# Substitutions in a minibinder against a bacterial DUF4842 protein

We began with a 93-residue minibinder whose helices lay against the loops and strands of a bacterial DUF4842 domain-containing protein, while its tail paired with a target strand. The structures and binding effects here, however plausible, are predictions rather than measurements.

The target: MRSFAQIDENNIVVNVAIFEDGLTPVDLGWSGWYETADNIRKNVAGPGSTFVPTADGYPLGLFHEPSPHNGWVLDANYDWQPPADKPYPEGFGEEGGTAWKWDDVMEDWFELTPIPEPE

The starting design: MSRKEEAKIYIYILKNLRKNSSDSIKKKLKKIIDALKDVEKNKDNYEKLKELLEEFKDTYYKRADPKVKKSFLDLIDDIEKLIERFEKIITIR

Folding the sequences together gives this model.
């Protein structure tokens, strides 16, 4: 089975469909559908993804997600990053660290506090 | 950031939150973490993850001061939005 993303006139994904084996959009006479998978067009697309028709290293184009958080920026590789003045906290992604989460209202990192309860 | 990478970030956040949580909260967070890992791998465990998040939200609401409650509910909302992006796929025959 192969997955294809349908884009609108603004290159926004509006549908993702799984086609049974031996069936493609071309077989049905459909235009504006582009294959999407882990190793095709950089990222797996979903509704709301953006299609970039051509990019360095991606002659068939790529998909990228909408911004996950307010204030984040798309880098030159089409990956979302926090703004440069608010980088990932030191040790982010490392085991045993503080639980940091981006706050969309503050547009900054926020420390999550566990709920205590008696044992 | 891909949907898989976003899921891995939420797993990381949940793991670090779990480490400093009480035993009962640790058990609930473990279930959520495992369900989120399964969603990342097979895309068909969305309803289980939604149930776990809703159950945890109910538990958390009863026990948190407003600041802790807000930040945790915002994390849950982010995960629920991620799930919605995995769910919207149709099949063509």
């Amino acid at each position: 089975m192969r997955s294809f993303a349908q884009i609108d006139e603004n290159n926004i994904v509006v549908n993702v469909a799984i086609f049974e084996d031996g069936l493609t959009p071309v077989d049905l006479g459909w235009s504006g559908w582009y294959e999407t998978a882990d190793n095709i067009r950089k990222n797996v697309a979903g509704p709301g993804s953006t299609f970039v028709p051509t990019a360095d290293g991606y002659p068939l184009g790529l998909f990228h997600e909408p911004s996950p958080h307010n204030g984040w920026v798309l880098d030159a590789n089409y990956d979302w990053q926090p703004p440069a003045d608010k980088p990932y906290p030191e040790g982010f992604g490392e085991e045993g660290g503080t639980a940091w989460k981006w706050d969309d209202v503050m547009e900054d990192w926020f420390e999550l506090t566990p709920i205590p309860e008696p044992e | 950031m891909s949907r898989k990478e976003e899921a891995k970030i939420y797993i990381y956040i949940l793991k670090n939150l779990r480490k400093n949580s009480s035993d009962s909260i640790k058990k609930k967070l473990k279930k959520i973490i495992d369900a989120l890992k399964d969603v990342e791998k097979n895309k068909d465990n969305y309803e289980k993850l939604k149930e776990l998040l809703e159950e945890f939200k109910d538990t958390y609401y009863k026990r948190a001061d407003p600041k802790v409650k807000k930040s945790f509910l915002d994390l849950i909302d982010d995960i629920e939005k991620l799930i919605e992006r995995f769910e919207k796929i149709i099949t063509i025959r």

The binder's first helix ran along a target loop, with I9 against target F92 and N16 hydrogen bonding to the loop's backbone. Its fourth helix placed S71 on target F110 and L75 on target K101, and its R85 formed a salt bridge with target E65. In the tail, binder I90 and I92 made backbone hydrogen bonds along target V16, I18 and E20. Each trial changed the parent sequence, meaning the best binder up to that point.

Trial 1. From what the model said, L17F likely diminished binding. The leucine had only grazed the target, whereas the phenylalanine pressed against target L112 through I115, and binder N20 lost touch with target P114. The larger ring may have crowded its neighbours, and we kept leucine.

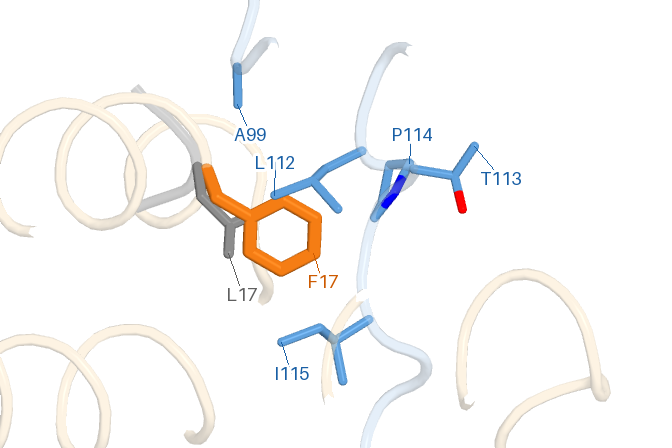
L17F, with the old side chain gray, the new one orange, and target A99 and L112 through I115 blue. Dashes in these pictures mark polar contacts in a single prediction; some don't hold up in repeat predictions, and the text doesn't count them.

Trial 2. Now, when it came to K4Y+Y12E, predicted binding stayed about where it was. Binder position 4 gave up its salt bridge to target D38, while glutamate at 12 rested on target G93 just as tyrosine had. Neither original side chain seemed essential at this stage, and the parent sequence stood.

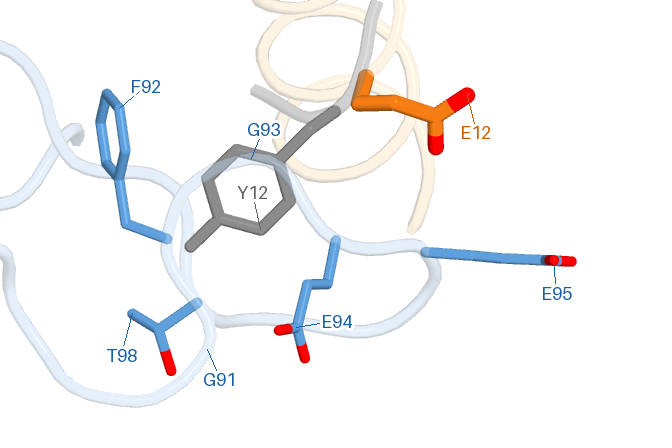
Y12E beside target F92, G93 and E94.

Trial 3. Predicted affinity following S71V turned out higher. Serine on the fourth helix had touched target F110, and valine reached target K101 and L112 as well. A branched, nonpolar group probably suited this largely greasy patch better than a hydroxyl. Binder Y12 also gained a hydrogen bond to the backbone of target W100. We carried S71V forward.

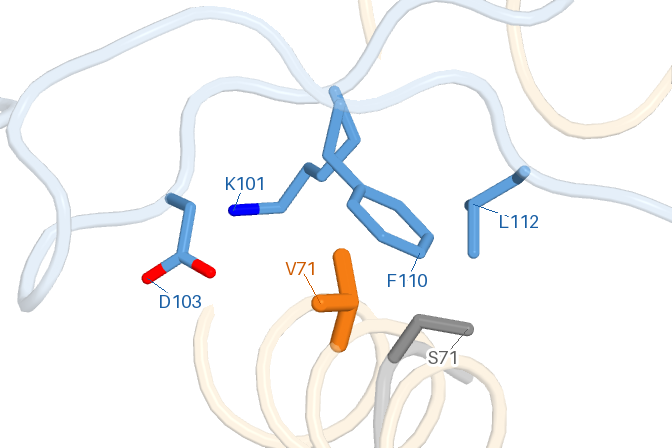
S71V among target K101, D103, F110 and L112.

Trial 4. According to the model, V68M+R85Y likely had little effect on binding. Methionine extended a binder loop's contact from target F110 to L112 and T113. Tyrosine traded the salt bridge with target E65 for hydrogen bonds to the backbone of target A45 and G46. Gains and losses may have cancelled, and neither substitution was kept.

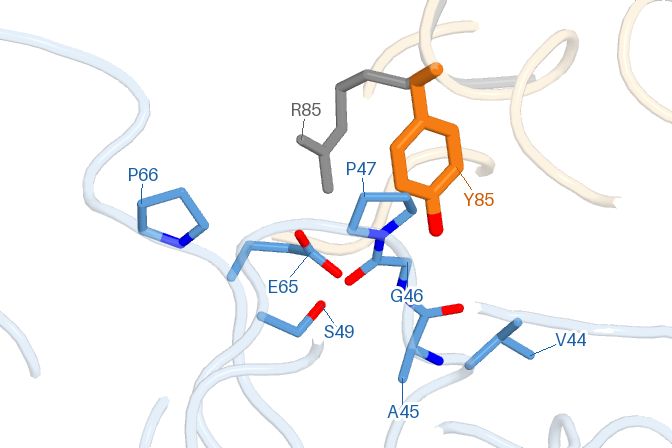
R85Y near target A45, G46, P47 and E65.

Trial 5. With F72D+L75A, predicted binding got far worse. In the fourth helix, F72 had leaned on target I115 and L75 on target K101, but afterwards the binder could not be placed reliably at all. Replacing large hydrophobic groups with a charge and a methyl may have damaged the interface or the binder's own fold. We discarded the pair.

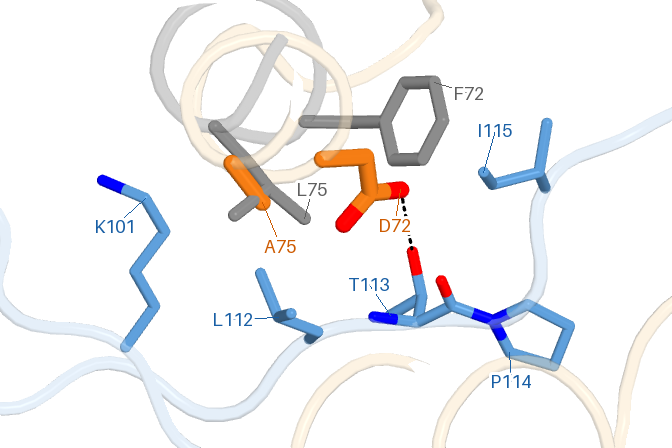
F72D+L75A with target K101, L112 and I115.

Trial 6. Computed affinity following T59W turned out lower. Threonine in the third helix had scarcely reached target P118, and tryptophan settled against it. Elsewhere, though, binder Y12 lost its hydrogen bond to target W100. Perhaps the bulky ring shifted the binder at the expense of a more useful contact, so threonine stayed.

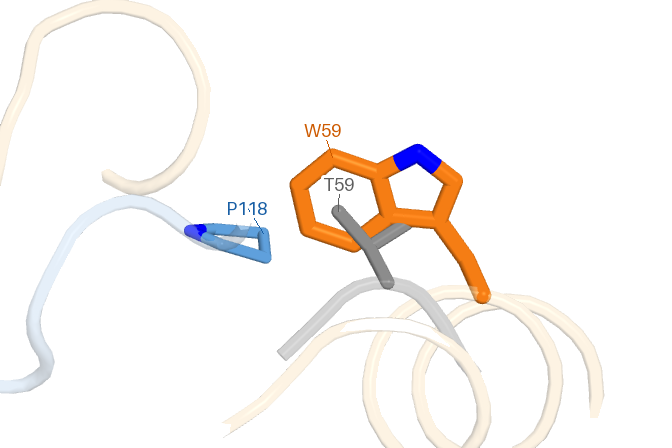
T59W beside target P118.

Trial 7. From what the model said, I9W+K67L likely diminished binding greatly. Tryptophan sat on target F92, as isoleucine had, while leucine at 67 failed to keep the lysine's contact with target F110. Binder Y12 lost its hold on target F92, T98 and W100. The tryptophan may have displaced that tyrosine, a helical turn away, but the two substitutions were not separated. Both were dropped.

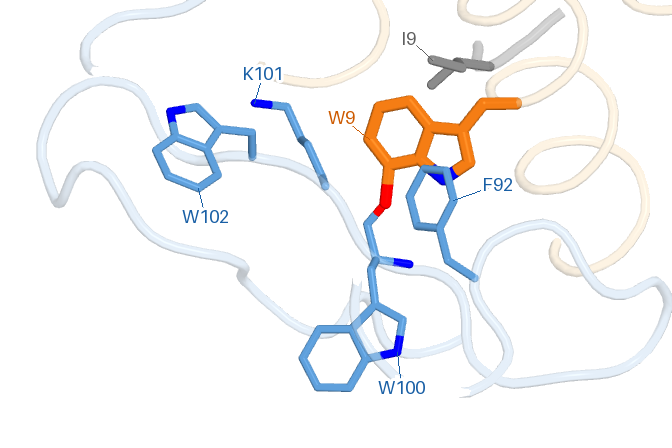
I9W near target F92, W100, K101 and W102.

Trial 8. When it came to F72Y+R93W, modelled binding got worse. Tyrosine kept the contact with target I115 and added a hydrogen bond to the backbone of target T113. The binder's last residue, without a stable partner in this parent sequence, now paired with the target's backbone and lay against target F19, L28 and W30. These added contacts did not explain the decline, and we kept neither substitution.

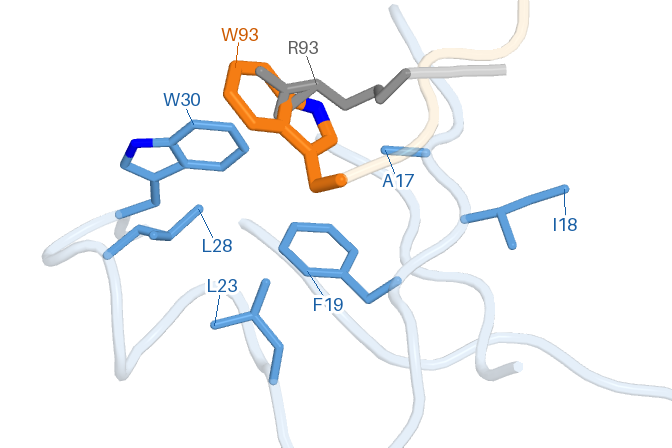
R93W near target F19, L28 and W30, with the old binder laid onto the new pose.

Trial 9. Predicted affinity following A64V+V68Q came out higher. Binder position 64 stayed against target I115. Position 68, previously resting on target F110, now also reached L112 and hydrogen bonded to both the backbone and side chain of target T113. An amide can donate and accept hydrogen bonds, which plausibly suited this spot, although the credit belonged to the pair. Both joined the parent sequence.

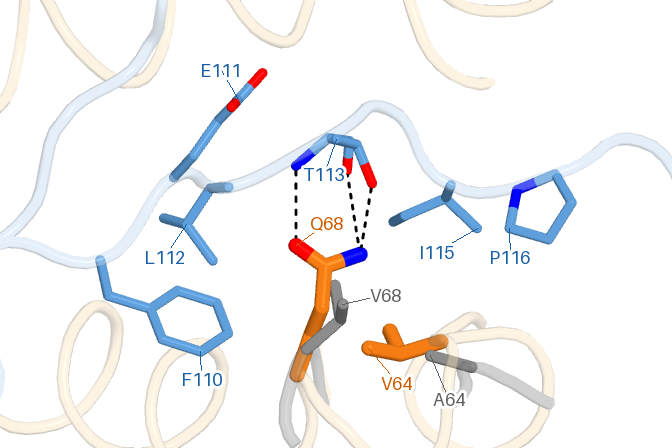
A64V+V68Q along target F110, L112, T113 and I115.

Trial 10. The model suggested that R63H+I90V left binding much the same. Histidine stayed on target P118 but lost the arginine's hydrogen bond to target P116. Valine gave up contact with target A17 yet preserved the strand pairing, which uses backbone atoms and may therefore have tolerated the smaller side chain. The parent sequence was unchanged.

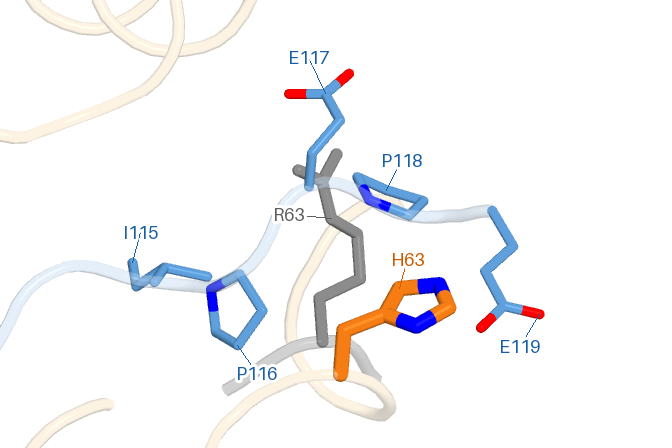
R63H beside target P116, E117 and P118.

Trial 11. Now, with L75E+R93Y, predicted binding got much worse. Glutamate replaced the leucine's packing on target K101 with a salt bridge, and tyrosine left target E20 for F19 and W30. Binder Y12 and N16 also lost hydrogen bonds to the target loop. A charge may have been a poor exchange for hydrophobic packing at 75, though either substitution could have been responsible. We set both aside.

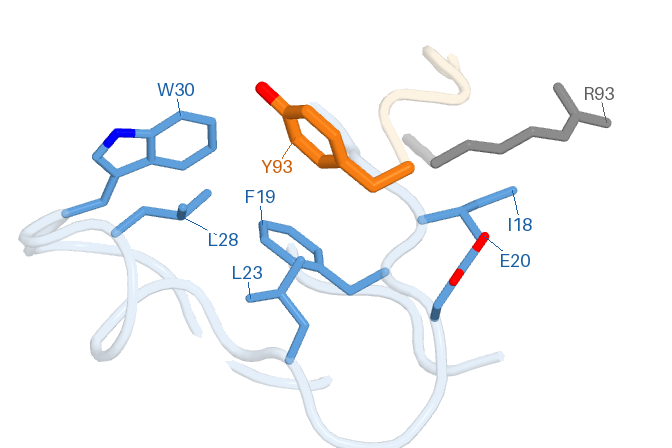
R93Y among target I18, F19, E20 and W30.

Trial 12. Computed affinity following Y12T turned out far lower. By now the tyrosine lay across target F92, G93 and E94 and hydrogen bonded to the backbone of target T98 and W100. Threonine retained only the contact with G93. It was probably too short to span the loop, and its branching near the backbone tends to suit helices poorly. Tyrosine remained.

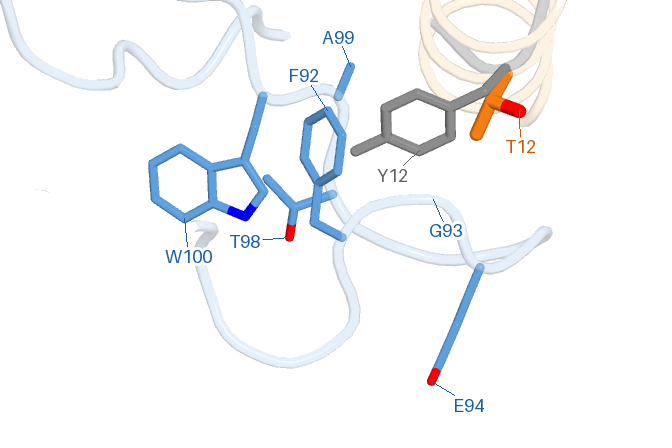
Y12T with target F92, G93, E94, T98 and W100.

Trial 13. From what the model said, R3K+D74Q likely enhanced binding. At binder position 3, the hydrogen bond moved from the backbone of target A45 to V44, and a salt bridge formed with target E65. At 74, an aspartate that had merely brushed target K101 became a glutamine hydrogen bonded to target D103 and D104. Removing a negative charge beside those acids made chemical sense, but neither substitution was tested alone. We carried both forward.

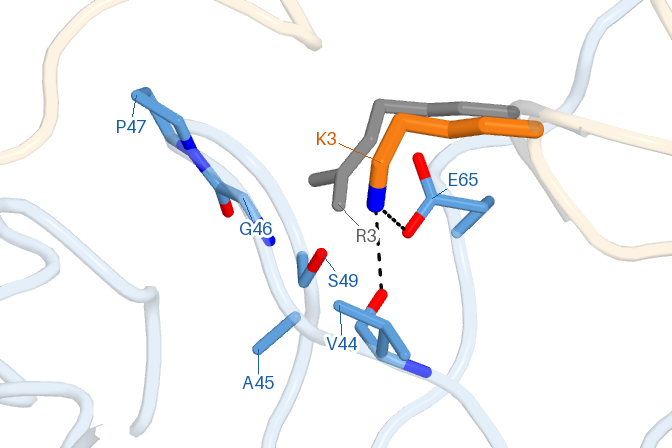
R3K near target V44, A45 and E65.

Trial 14. When it came to Y12Q+K70R, predicted binding stayed roughly where it was. Glutamine kept only target G93 from the tyrosine's network. Meanwhile binder position 70, previously unengaged, formed a salt bridge with target D103 and touched V105. That gain may have offset the loss, or glutamine may have suited the helix better than threonine did. We retained the parent sequence.

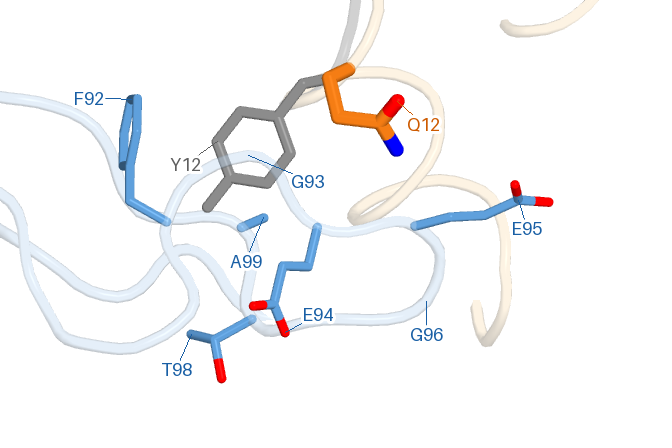
Y12Q beside target F92, G93, E94 and T98.

Trial 15. Modelled affinity following Y10W+N16D turned out lower. Tryptophan firmed up a faint contact with target H69 and reached K101. Aspartate, however, lost the asparagine's hydrogen bonds to the backbone of target E94, G96, G97 and T98. A carboxylate cannot donate to backbone carbonyls, which offered a plausible reason, though the pairing left it unproven. Neither was kept.

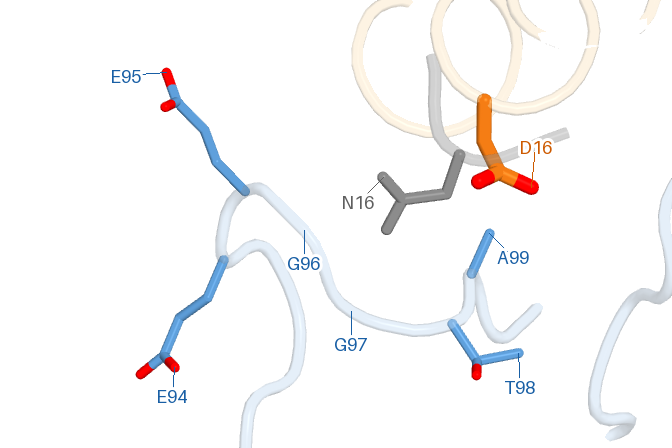
N16D against the target loop from E94 to A99.

Trial 16. By the model's account, K67Y likely had no real effect on binding. Tyrosine rested on target F110, which lysine had hardly reached in this parent sequence, while binder D23 and R63 lost hydrogen bonds to the target's tail. The aromatic contact apparently brought no net benefit, and lysine stayed.

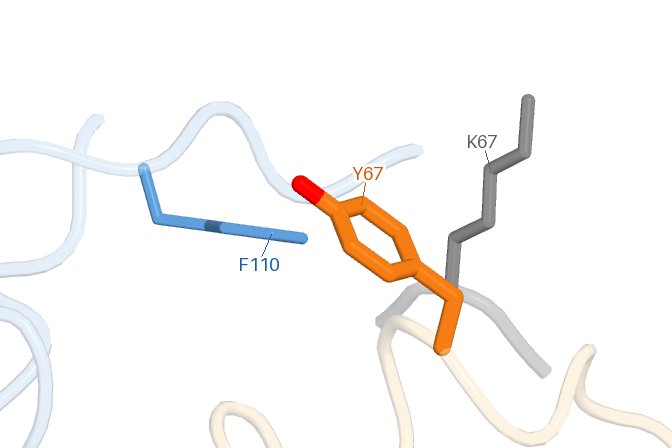
K67Y beside target F110.

Trial 17. As for D23E+I25Q, expected binding held about level. In the second helix, position 23 lost its backbone hydrogen bond to target E117, while glutamine at 25 lay on target I115 as isoleucine had. This edge of the interface seemed tolerant, and we left the parent sequence alone.

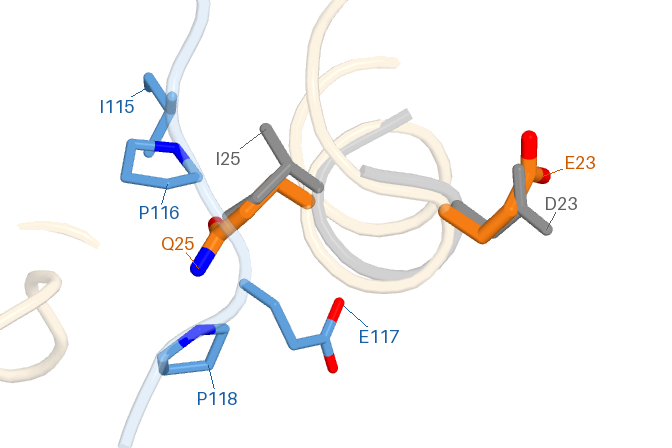
D23E+I25Q along target I115 through P118.

Trial 18. Predicted affinity following R93K turned out essentially unchanged. The terminal arginine had formed a salt bridge with target E20, whereas lysine only skimmed target E20 and L23. A salt bridge at a chain end, probably mobile and exposed to water, may have been worth little. Arginine was retained.

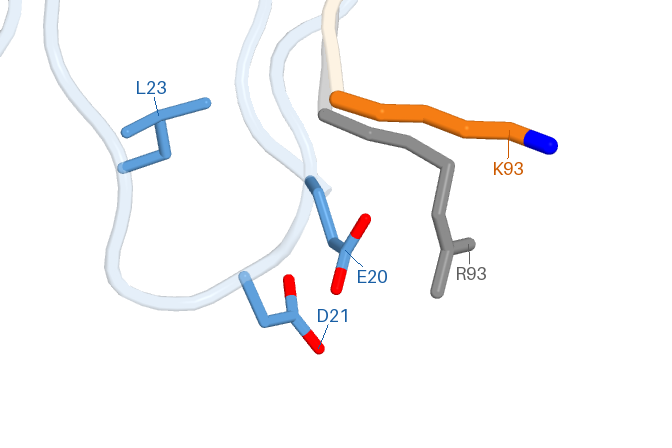
R93K near target E20, D21 and L23.

Trial 19. From what the model said, R85Q likely diminished binding. Arginine had paired with the charge of target E65 and lain against P66, but glutamine made only a glancing contact with target P47. Binder K3 also lost its hydrogen bond to target V44. Glutamine apparently surrendered the arginine's contacts without supplying replacements, as tyrosine had done earlier. We kept arginine.

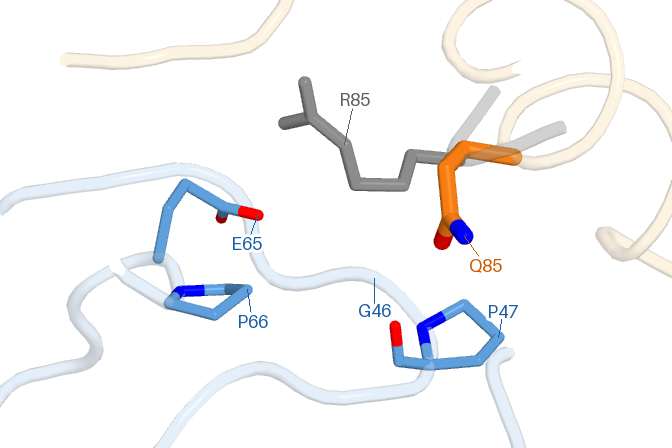
R85Q with target G46, P47, E65 and P66.

The best design overall was therefore the one from trial 13, carrying R3K+A64V+V68Q+S71V+D74Q. It was predicted to bind far better than the starting design, with a confidently modelled interface.

Its sequence: MSKKEEAKIYIYILKNLRKNSSDSIKKKLKKIIDALKDVEKNKDNYEKLKELLEEFKDTYYKRVDPKQKKVFLQLIDDIEKLIERFEKIITIR

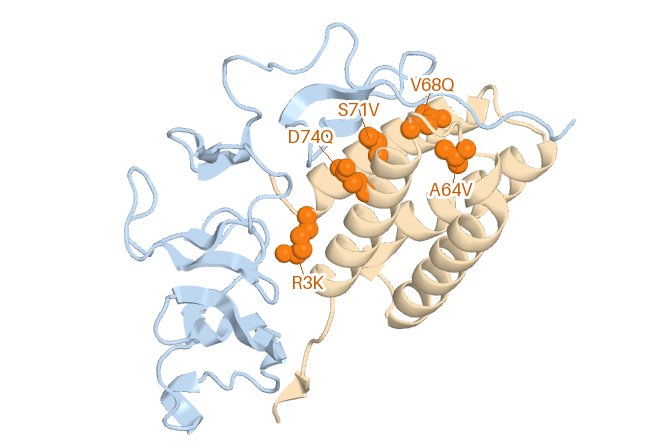
The whole final complex, with the target pale blue, the binder pale orange, and side chains that differ from the start as orange spheres.

So what did this target want from a binder? The predictions favored a compact hydrophobic side chain at binder position 71, against target K101, F110 and L112, where valine gave the only gain traced to a single substitution. They also favored two pairs: valine at 64 with glutamine at 68, facing target I115 and T113, and lysine at 3 with glutamine at 74, facing the target acids E65, D103 and D104.

Among the binder's original residues, the predictions favored keeping an amide at 16 and tyrosine at 12 to engage the backbone of the target's glycine-rich loop, although glutamate and glutamine at 12 were each tolerated alongside another substitution. Position 85 seemed to need a long side chain able to make polar contacts, such as arginine reaching target E65. Binder F72 and L75 appeared best left hydrophobic, on evidence from paired trials only, and the tail's backbone pairing tolerated conservative substitutions.

Finally, the predictions argued against threonine at 12, glutamine at 85, and acids at 16, 72 or 75, the last again judged from pairs. They also gave no reward for bulk alone. New aromatic rings at binder positions 9, 10, 17, 59 and 93 all touched the target, yet each appeared in a design predicted to bind less well.